Q: Which surface of the target does this binder cover? The target is an ABM domain-containing protein from leotiomyceta, and the design is a 75-residue minibinder.

Target: MKMMLPFPKIPTFVHYELVPSGSGVAQKMSEEVAIVAIIQPAPGKLDRVRELFKAGLEYMQANEPETLEFSIYEEHGEAGVKLFMVERYASQAAMHKHESSDNYKAFFKTMMDEEILAGPPTISKGKYWLALRR

Starting design: DKEELEKKARRLYWAAEFVVDRYFENGGGDYTDLLREALERAENMLRRLEKEGASEKIIKIFEDLVSYLRRLLSQ

Computed backbone of the complex, before any changes:
């Protein structure tokens, strides 16, 4: 039986705005979009994937002021390494701008050309319900 | 060899499916060029799978993928 890629649809969210008056957080959290994405580099491809994401962060730093957070952490387990992208965009439009960029599309071309994935990627998109910010 | 080729084919299949999913999720983005890249690679892989005598199952999967991508691009 063929394993199908589990690409869940973006769930519908109920917006809550919980930023207290006078907290020092100036933006409306109800407009921000959050993404958690997970990829698994193929055997021997971890350093190549790290290189690609480092270049992507430099691109986002230079070109995407509305990409508010793009944090990448690694989980090292017995089955290999997973990379987790924790992403925050100022709005849905900001997220779409990121996903429409030449940088984003070039990553997928590289994914096909260099066979860098060991398994299906996971994307979970949502909006913040609650946040603690300092 | 054939086993290694089939591993590469599965990786390409996952990448192509992900490109298609992003195409539908990004209604404002122009993914046509990326879909064409995926189609070209799927066609090349199908030819390699046939040449190397890969399993009928994976060949059928790639025939279906190529057919699907062609239909999507003809819209």
């Amino acid at each position: 039986m063929k394993m199908m890629l589990p690409f869940p649809k973006i769930p519908t969210f109920v917006h809550y705005e919980l930023v207290p008056s006078g907290s020092g957080v100036a933006q409306k959290m109800s407009e921000e979009v959050a993404i958690v994405a997970i990829i698994q580099p193929a055997p021997g491809k971890l350093d190549r994937v790290r290189e690609l994401f480092k270049a992507g962060l430099e691109y986002m730093q230079a070109n995407e002021p509305e990409t508010l957070e793009f944090s990448i952490y690694e989980e090292h387990g017995e089955a290999g390494v997973k990379l987790f992208m924790v992403e925050r965009y100022a709005s849905q439009a900001a997220m779409h701008k990121h996903e429409s960029s030449d940088n984003y599309k070039a990553f997928f071309k590289t994914m096909m050309d260099e066979e860098i994935l060991a398994g299906p990627p996971t994307i979970s998109k949502g909006k913040y319900w609650l946040a603690l910010r300092r | 060899d054939k086993e290694e080729l089939e591993k590469k084919a599965r990786r390409l299949y996952w990448a192509a499916e992900f490109v298609v999913d992003r195409y539908f999720e990004n209604g404002g983005g122009d993914y046509t060029d990326l879909l064409r890249e995926a189609l070209e690679r799927a066609e090349n892989m199908l030819r390699r799978l046939e040449k190397e005598g890969a399993s009928e199952k994976i060949i059928k999967i790639f025939e279906d993928l190529v057919s699907y991508l062609r239909r999507l691009l003809s819209q």

A: It covers a hydrophobic patch around the target's helical Phe108, Met111 and Met112 and the loop bearing Pro120, with charged residues at the rim. All structures here are computed, and every verdict on binding comes from a predicted interface, not a measurement. Mutations are always in the binder; residues numbered above 75 are the target's.

Q: What about valine in place of Asp30 and serine in place of Ala38?

A: The backbone of loop residue Asp30 hydrogen-bonds to Lys105, and Ala38, in helix 2, touches Met112. The variant is a poorer predicted binder, with no reliable placement. Serine may be too polar beside methionine.

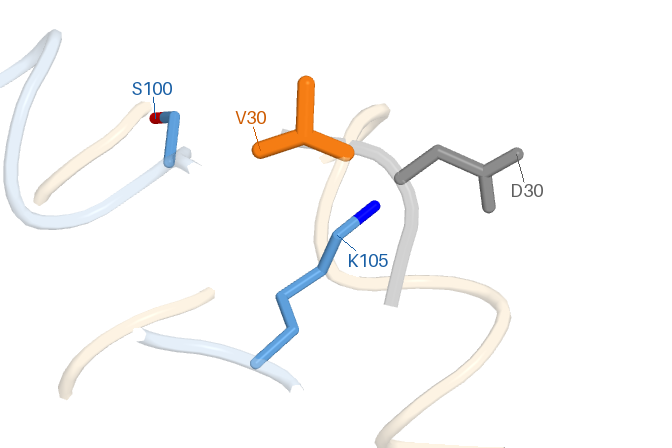
Valine in place of Asp30 near Ser100 and Lys105, with the old side chain gray, the new orange and target residues blue. In every panel, a dashed line is a polar contact in that particular model; the text counts only contacts that most of the models share.

Q: And tryptophan in place of Leu12, with arginine in place of Trp14?

A: In helix 1, Leu12 meets Met112 and Trp14 lies over Ala118, Gly119 and Pro120. The pair is predicted to be harmless, but is not kept. Trp12 packs against Met112 and hydrogen-bonds to its backbone, perhaps compensating for Arg14, which only grazes the loop.

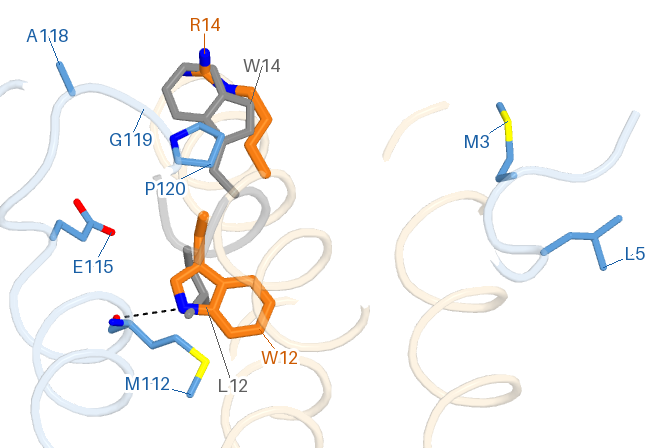
Arginine in place of Trp14 and tryptophan in place of Leu12, with Met112, Ala118 and Pro120.

Q: Tryptophan in place of Tyr31 and glutamate in place of Arg41?

A: Loop residue Tyr31 hydrogen-bonds to Glu99's backbone and touches Tyr104 and Lys105; Arg41, in helix 2, touches Met112 and forms a salt bridge with Asp113. The change is predicted to be harmful. Trp31 retains only Tyr104, and Glu41 probably repels Asp113.

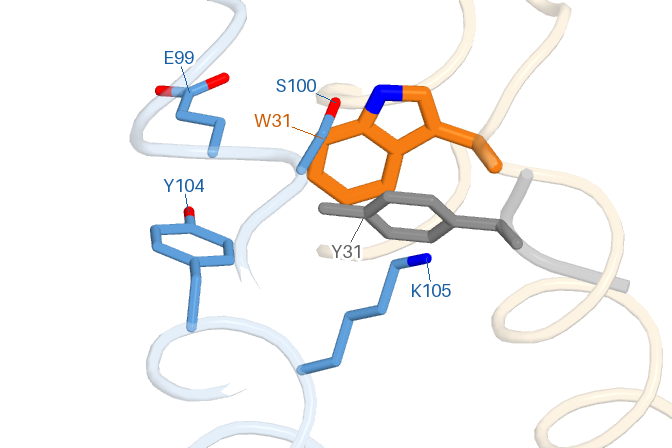
Tryptophan in place of Tyr31, with Glu99, Tyr104 and Lys105.

Q: How about proline in place of Leu12 and lysine in place of Leu34?

A: Leu12 rests on Met112, and Leu34, in helix 2, on Lys105, Phe108 and Lys109. This is a far poorer predicted binder, with no dependable pose. Proline likely disrupts helix 1, while lysine brings positive charge toward two target lysines.

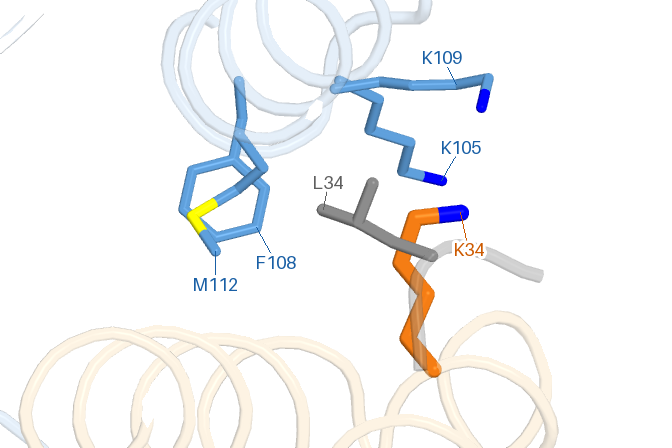
Lysine in place of Leu34, with Lys105, Phe108 and Lys109.

Q: Glycine in place of Ala15, with leucine in place of Arg41?

A: Ala15, in helix 1, nestles against Met111 and Met112; Arg41 pairs with Asp113. The mutations are predicted to be harmful, and the docking is uncertain. Glycine may loosen the helix, and leucine cannot form a salt bridge.

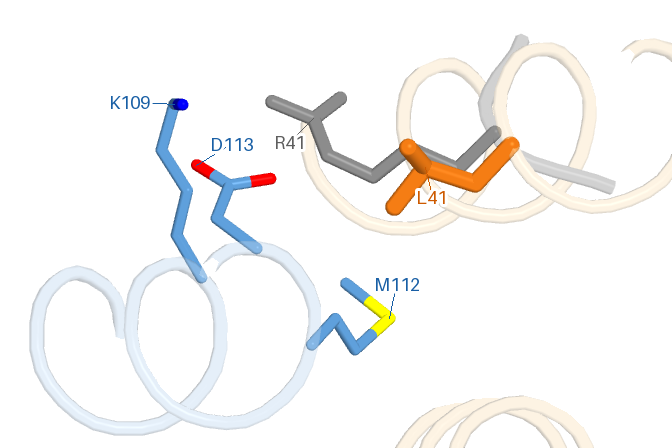
Leucine in place of Arg41, with Met112 and Asp113.

Q: What of aspartate in place of Glu25 and leucine in place of Ala38?

A: Glu25, in helix 1, skims the target's Lys9 and His96; Ala38 contacts Met112. The variant is neither a better nor a poorer predicted binder, and is set aside. In a shifted pose, Leu38 still meets Met112, while Asp25 pairs with Lys125 but nears Glu99, effects that may cancel.

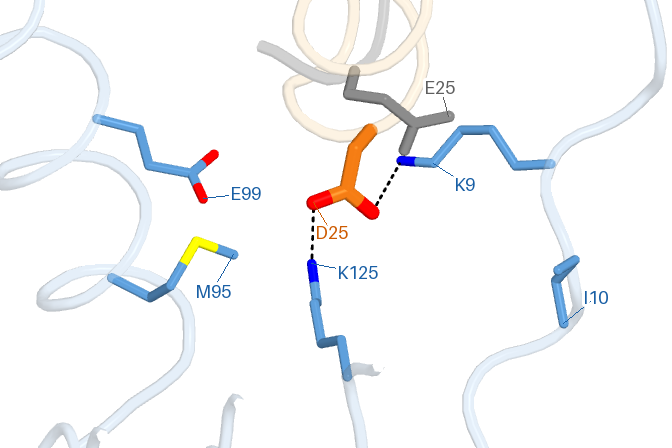
Aspartate in place of Glu25, with Glu99 and Lys125.

Q: Leucine in place of Ala38 again, with glutamate in place of Leu12?

A: Both original residues touch Met112. Replacing them is predicted to be harmless, and the starting sequence remains the working design. The binder shifts, with Leu38 on Met112 and Glu12 hardly reaching it, suggesting that Leu12's contact is dispensable here.

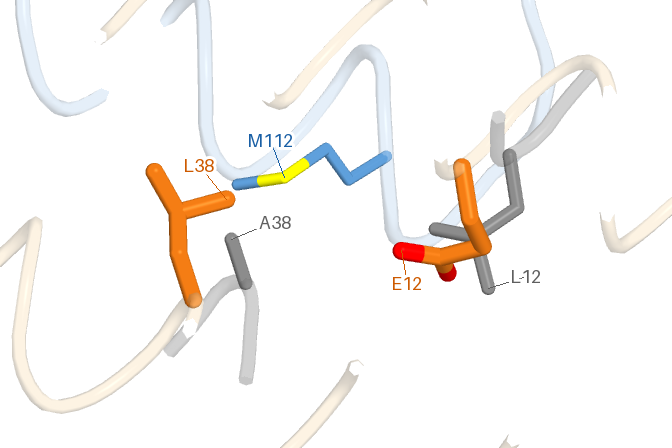
Leucine in place of Ala38 and glutamate in place of Leu12, with Met112.

Q: Isoleucine in place of Arg22 and tryptophan in place of Leu34?

A: Arg22, in helix 1, pairs with Glu99 and leans on Tyr104 and Phe108; Leu34 also touches Phe108. The result is a poorer predicted binder that cannot be placed confidently. Isoleucine forfeits the charge, and tryptophan may be too bulky.

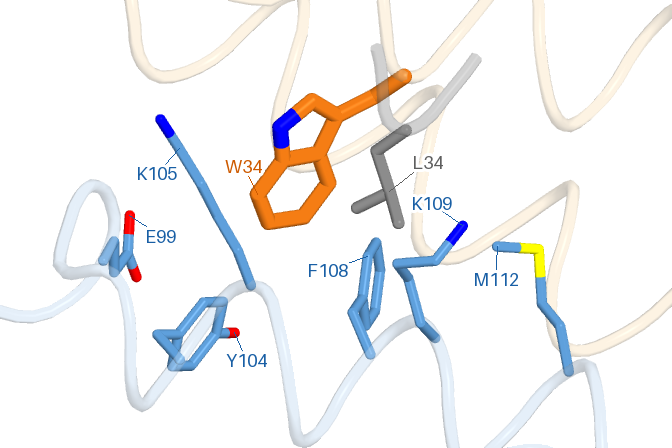
Tryptophan in place of Leu34, with Lys105, Phe108 and Lys109.

Q: And phenylalanine in place of Trp14, with tyrosine in place of Ala38?

A: Trp14 covers the Pro120 loop, and Ala38 faces Met112. This combination is predicted to be harmful. No trustworthy contacts emerge, though tyrosine might crowd a site that accepts leucine.

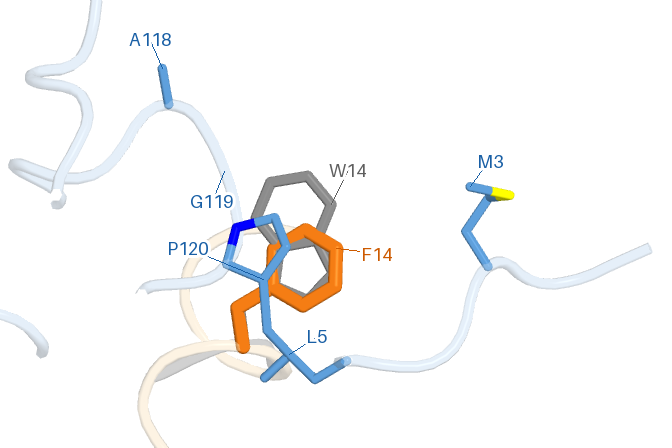
Phenylalanine in place of Trp14, laid onto the earlier design's pose, with Ala118, Gly119 and Pro120.

Q: What about methionine in place of Phe18 and valine in place of Leu34?

A: Phe18, in helix 1, contacts Phe108, Met111, Pro121 and Ile123; Leu34 contacts Lys105, Phe108 and Lys109. The variant is a better predicted binder and becomes the working design. Met18 keeps Phe108, Met111 and Pro121, and Val34 only Lys105. Flexible methionine may fit more easily, but the contacts don't explain the gain.

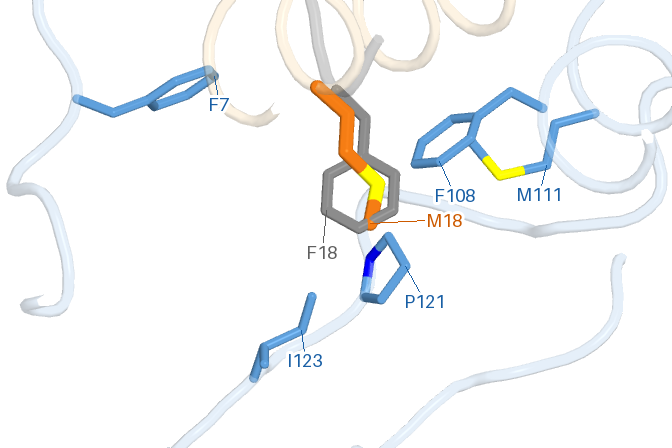
Methionine in place of Phe18, with Phe108, Met111, Pro121 and Ile123.

Q: Valine in place of Trp14 and tryptophan in place of Asp64?

A: Trp14 now rests on Pro120; Asp64, in helix 3, has no steady partner. The pair is predicted to be very harmful, leaving the pose unresolved. Valine may cover the loop poorly and weaken helix 1.

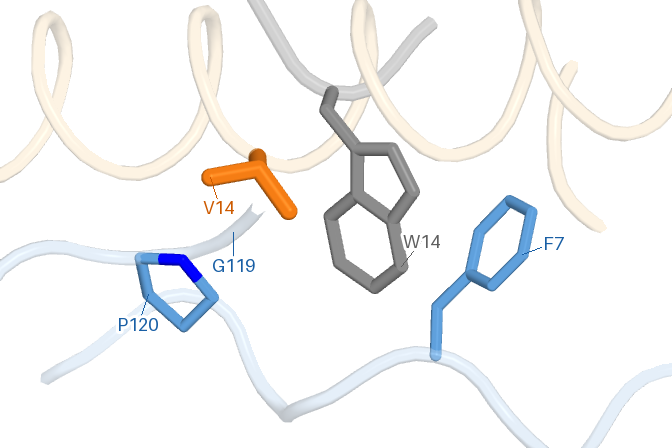
Valine in place of Trp14, with Gly119 and Pro120.

Q: Phenylalanine in place of Asp21, with glutamine in place of Arg41?

A: Asp21, in helix 1, now lacks a lasting contact, while Arg41 holds Met112 and Asp113. This makes a much poorer predicted binder, with no clear placement. Losing the salt bridge may contribute.

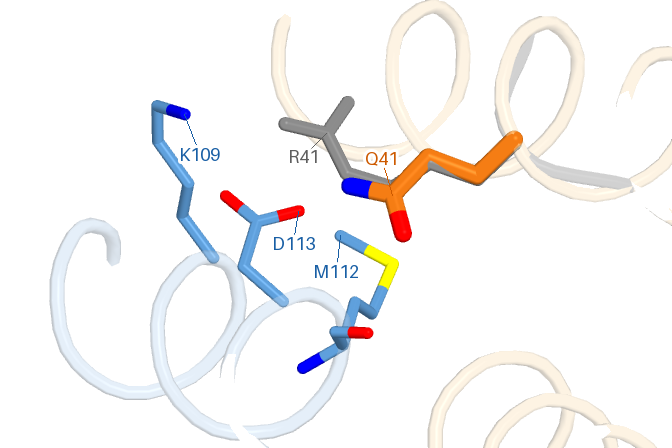
Glutamine in place of Arg41, laid onto the earlier design's pose, with Met112 and Asp113.

Q: How about leucine in place of Gly28 and glutamate in place of Asp33?

A: Neither Gly28, in the loop, nor Asp33, in helix 2, steadily touches the target. The mutations are predicted to be helpful, and both are kept. Leu28 reaches Ser100, while Glu33 stays free. The pose shifts, giving binder Lys8 and Arg11 salt bridges to Glu115 and bringing binder Trp14 onto Leu117, which may explain the benefit.

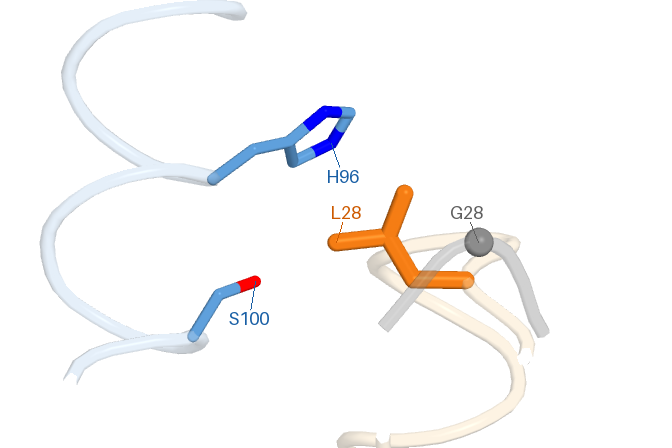
Leucine in place of Gly28, with His96 and Ser100.

Q: Phenylalanine in place of Glu6 and tryptophan in place of Phe24?

A: In helix 1, Glu6 has no regular contact and Phe24 brushes the target's Pro11. The variant is a poorer predicted binder. Neither new ring engages the target, and binder Arg11 loses its salt bridge, so the effect seems indirect.

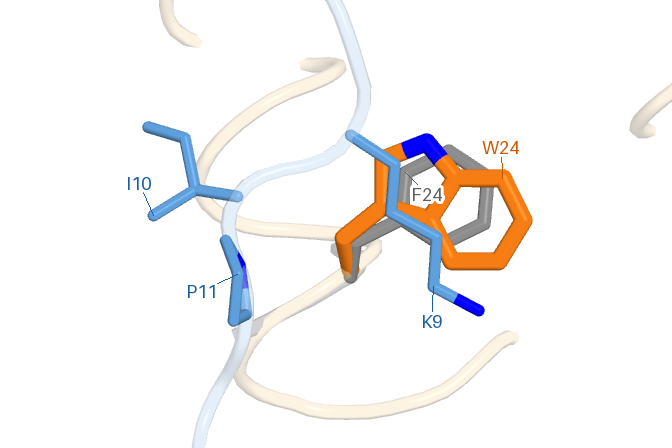
Tryptophan in place of Phe24, with the target's Lys9, Ile10 and Pro11.

Q: And aspartate in place of Ala15, with glutamate in place of Phe24?

A: Ala15 sits against Met111 and Met112; Phe24 scarcely reaches the target. The change is predicted to be strongly harmful. The binder shifts, and Asp15 still meets both methionines, probably burying a charge in hydrophobic surroundings.

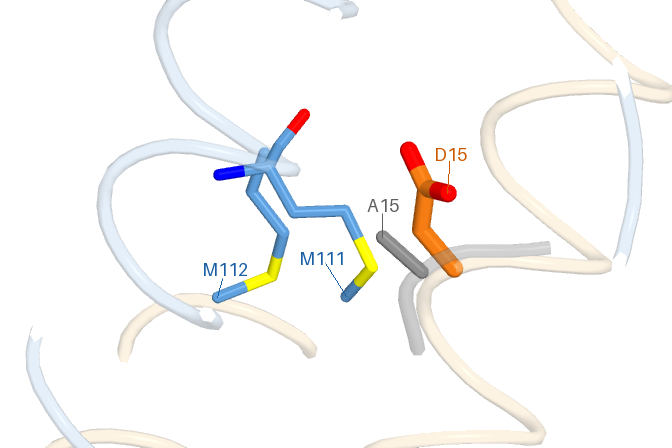
Aspartate in place of Ala15, with Met111 and Met112.

Q: Glutamate in place of Asp30 and glycine in place of Ala38?

A: Asp30 holds Lys105 by a backbone hydrogen bond and a salt bridge; Ala38 touches Met112. This is a far poorer predicted binder. Glu30 preserves both interactions, so suspicion falls on Gly38, which nearly loses Met112 and may destabilize helix 2.

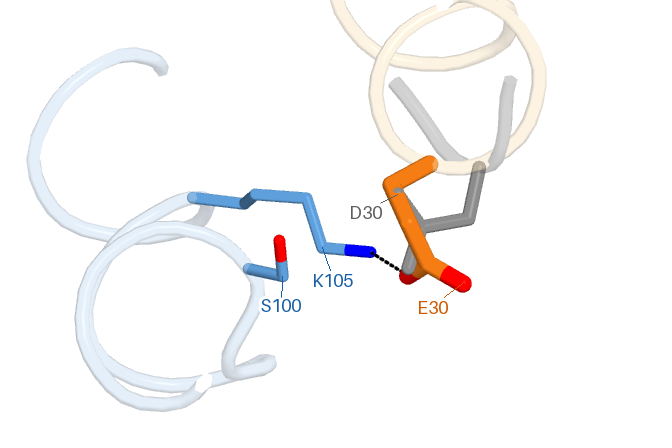
Glutamate in place of Asp30, with Ser100 and Lys105.

Q: What of glutamate in place of Lys8 and lysine in place of Leu28?

A: Lys8, in helix 1, pairs with Glu115, and Leu28 lies on Ser100. Together the mutations are predicted to be very harmful. In the altered pose, Lys28 has no stable contact and Glu8 sits against Glu115, likely repelling it.

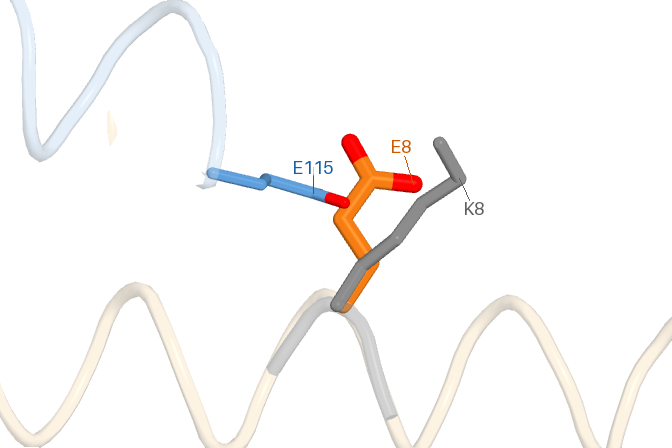
Glutamate in place of Lys8, with Glu115.

Q: Asparagine in place of both Arg22 and Glu25?

A: Arg22 pairs with Glu99 and touches Phe108 and Ile123; Glu25 now pairs with Lys125. A much poorer predicted binder results. The pose moves, Asn22 keeps only Phe108, and Asn25 makes glancing contacts. The lost salt bridges are a plausible cause.

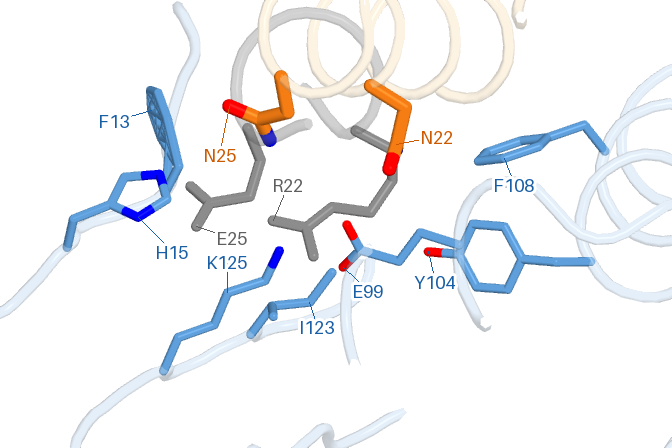
Asparagine in place of Arg22 and Glu25, with Glu99, Phe108 and Lys125.

Q: Serine in place of Lys8 and histidine in place of Glu37?

A: Lys8 bridges to Glu115, while Glu37, in helix 2, only grazes Lys109 and Met112. The pair is predicted to be helpful and joins the working design. Ser8 hydrogen-bonds to Glu115; His37 packs against Lys109 and Met112 and hydrogen-bonds to Asp113. Fuller coverage of the target helix may be responsible, though neither mutation appears alone.

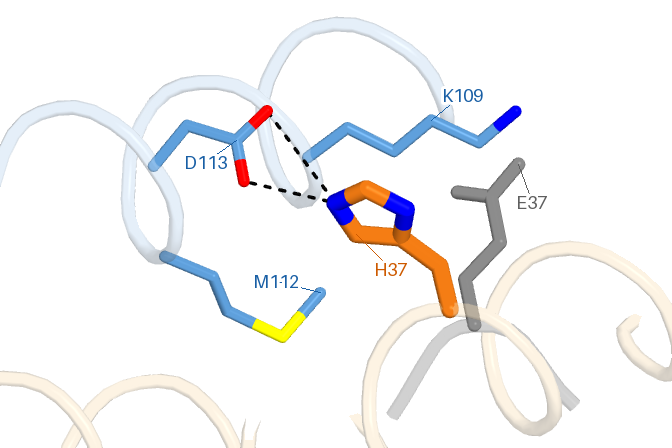
Histidine in place of Glu37, with Lys109, Met112 and Asp113.

Q: Which design comes out best overall?

A: The one carrying Ser8, Met18, Leu28, Glu33, Val34 and His37. It is a far better predicted binder than the start, with a confidently modelled interface.

Final design: DKEELEKSARRLYWAAEMVVDRYFENGLGDYTEVLRHALERAENMLRRLEKEGASEKIIKIFEDLVSYLRRLLSQ

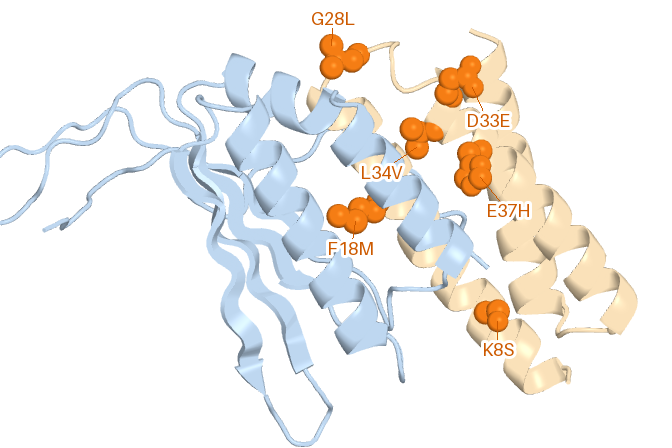
The whole final complex, target pale blue and binder pale orange, with side chains that differ from the start as orange spheres.

Q: So what does this target want from a binder?

A: The predictions favor a hydrophobic center on the binder: Trp14 over the Pro120 loop, Met18 and Val19 on Phe108, and Ala15 and Ala38 against Met112, with leucine tolerated at 38. Compact Val34 sits alongside. Around these they favor matched polar partners, with binder Arg22 on Glu99, Glu25 on Lys125, Asp30 on Lys105, His37 and Arg41 on Asp113, and Ser8 and Arg11 on Glu115.

Because mutations come in pairs, individual blame is inferred. Still, the predictions argue against acids at binder positions 8, 15 and 41, proline or glycine in the contacting helices, lysine or tryptophan at 34, and giving up Arg22 or Arg41.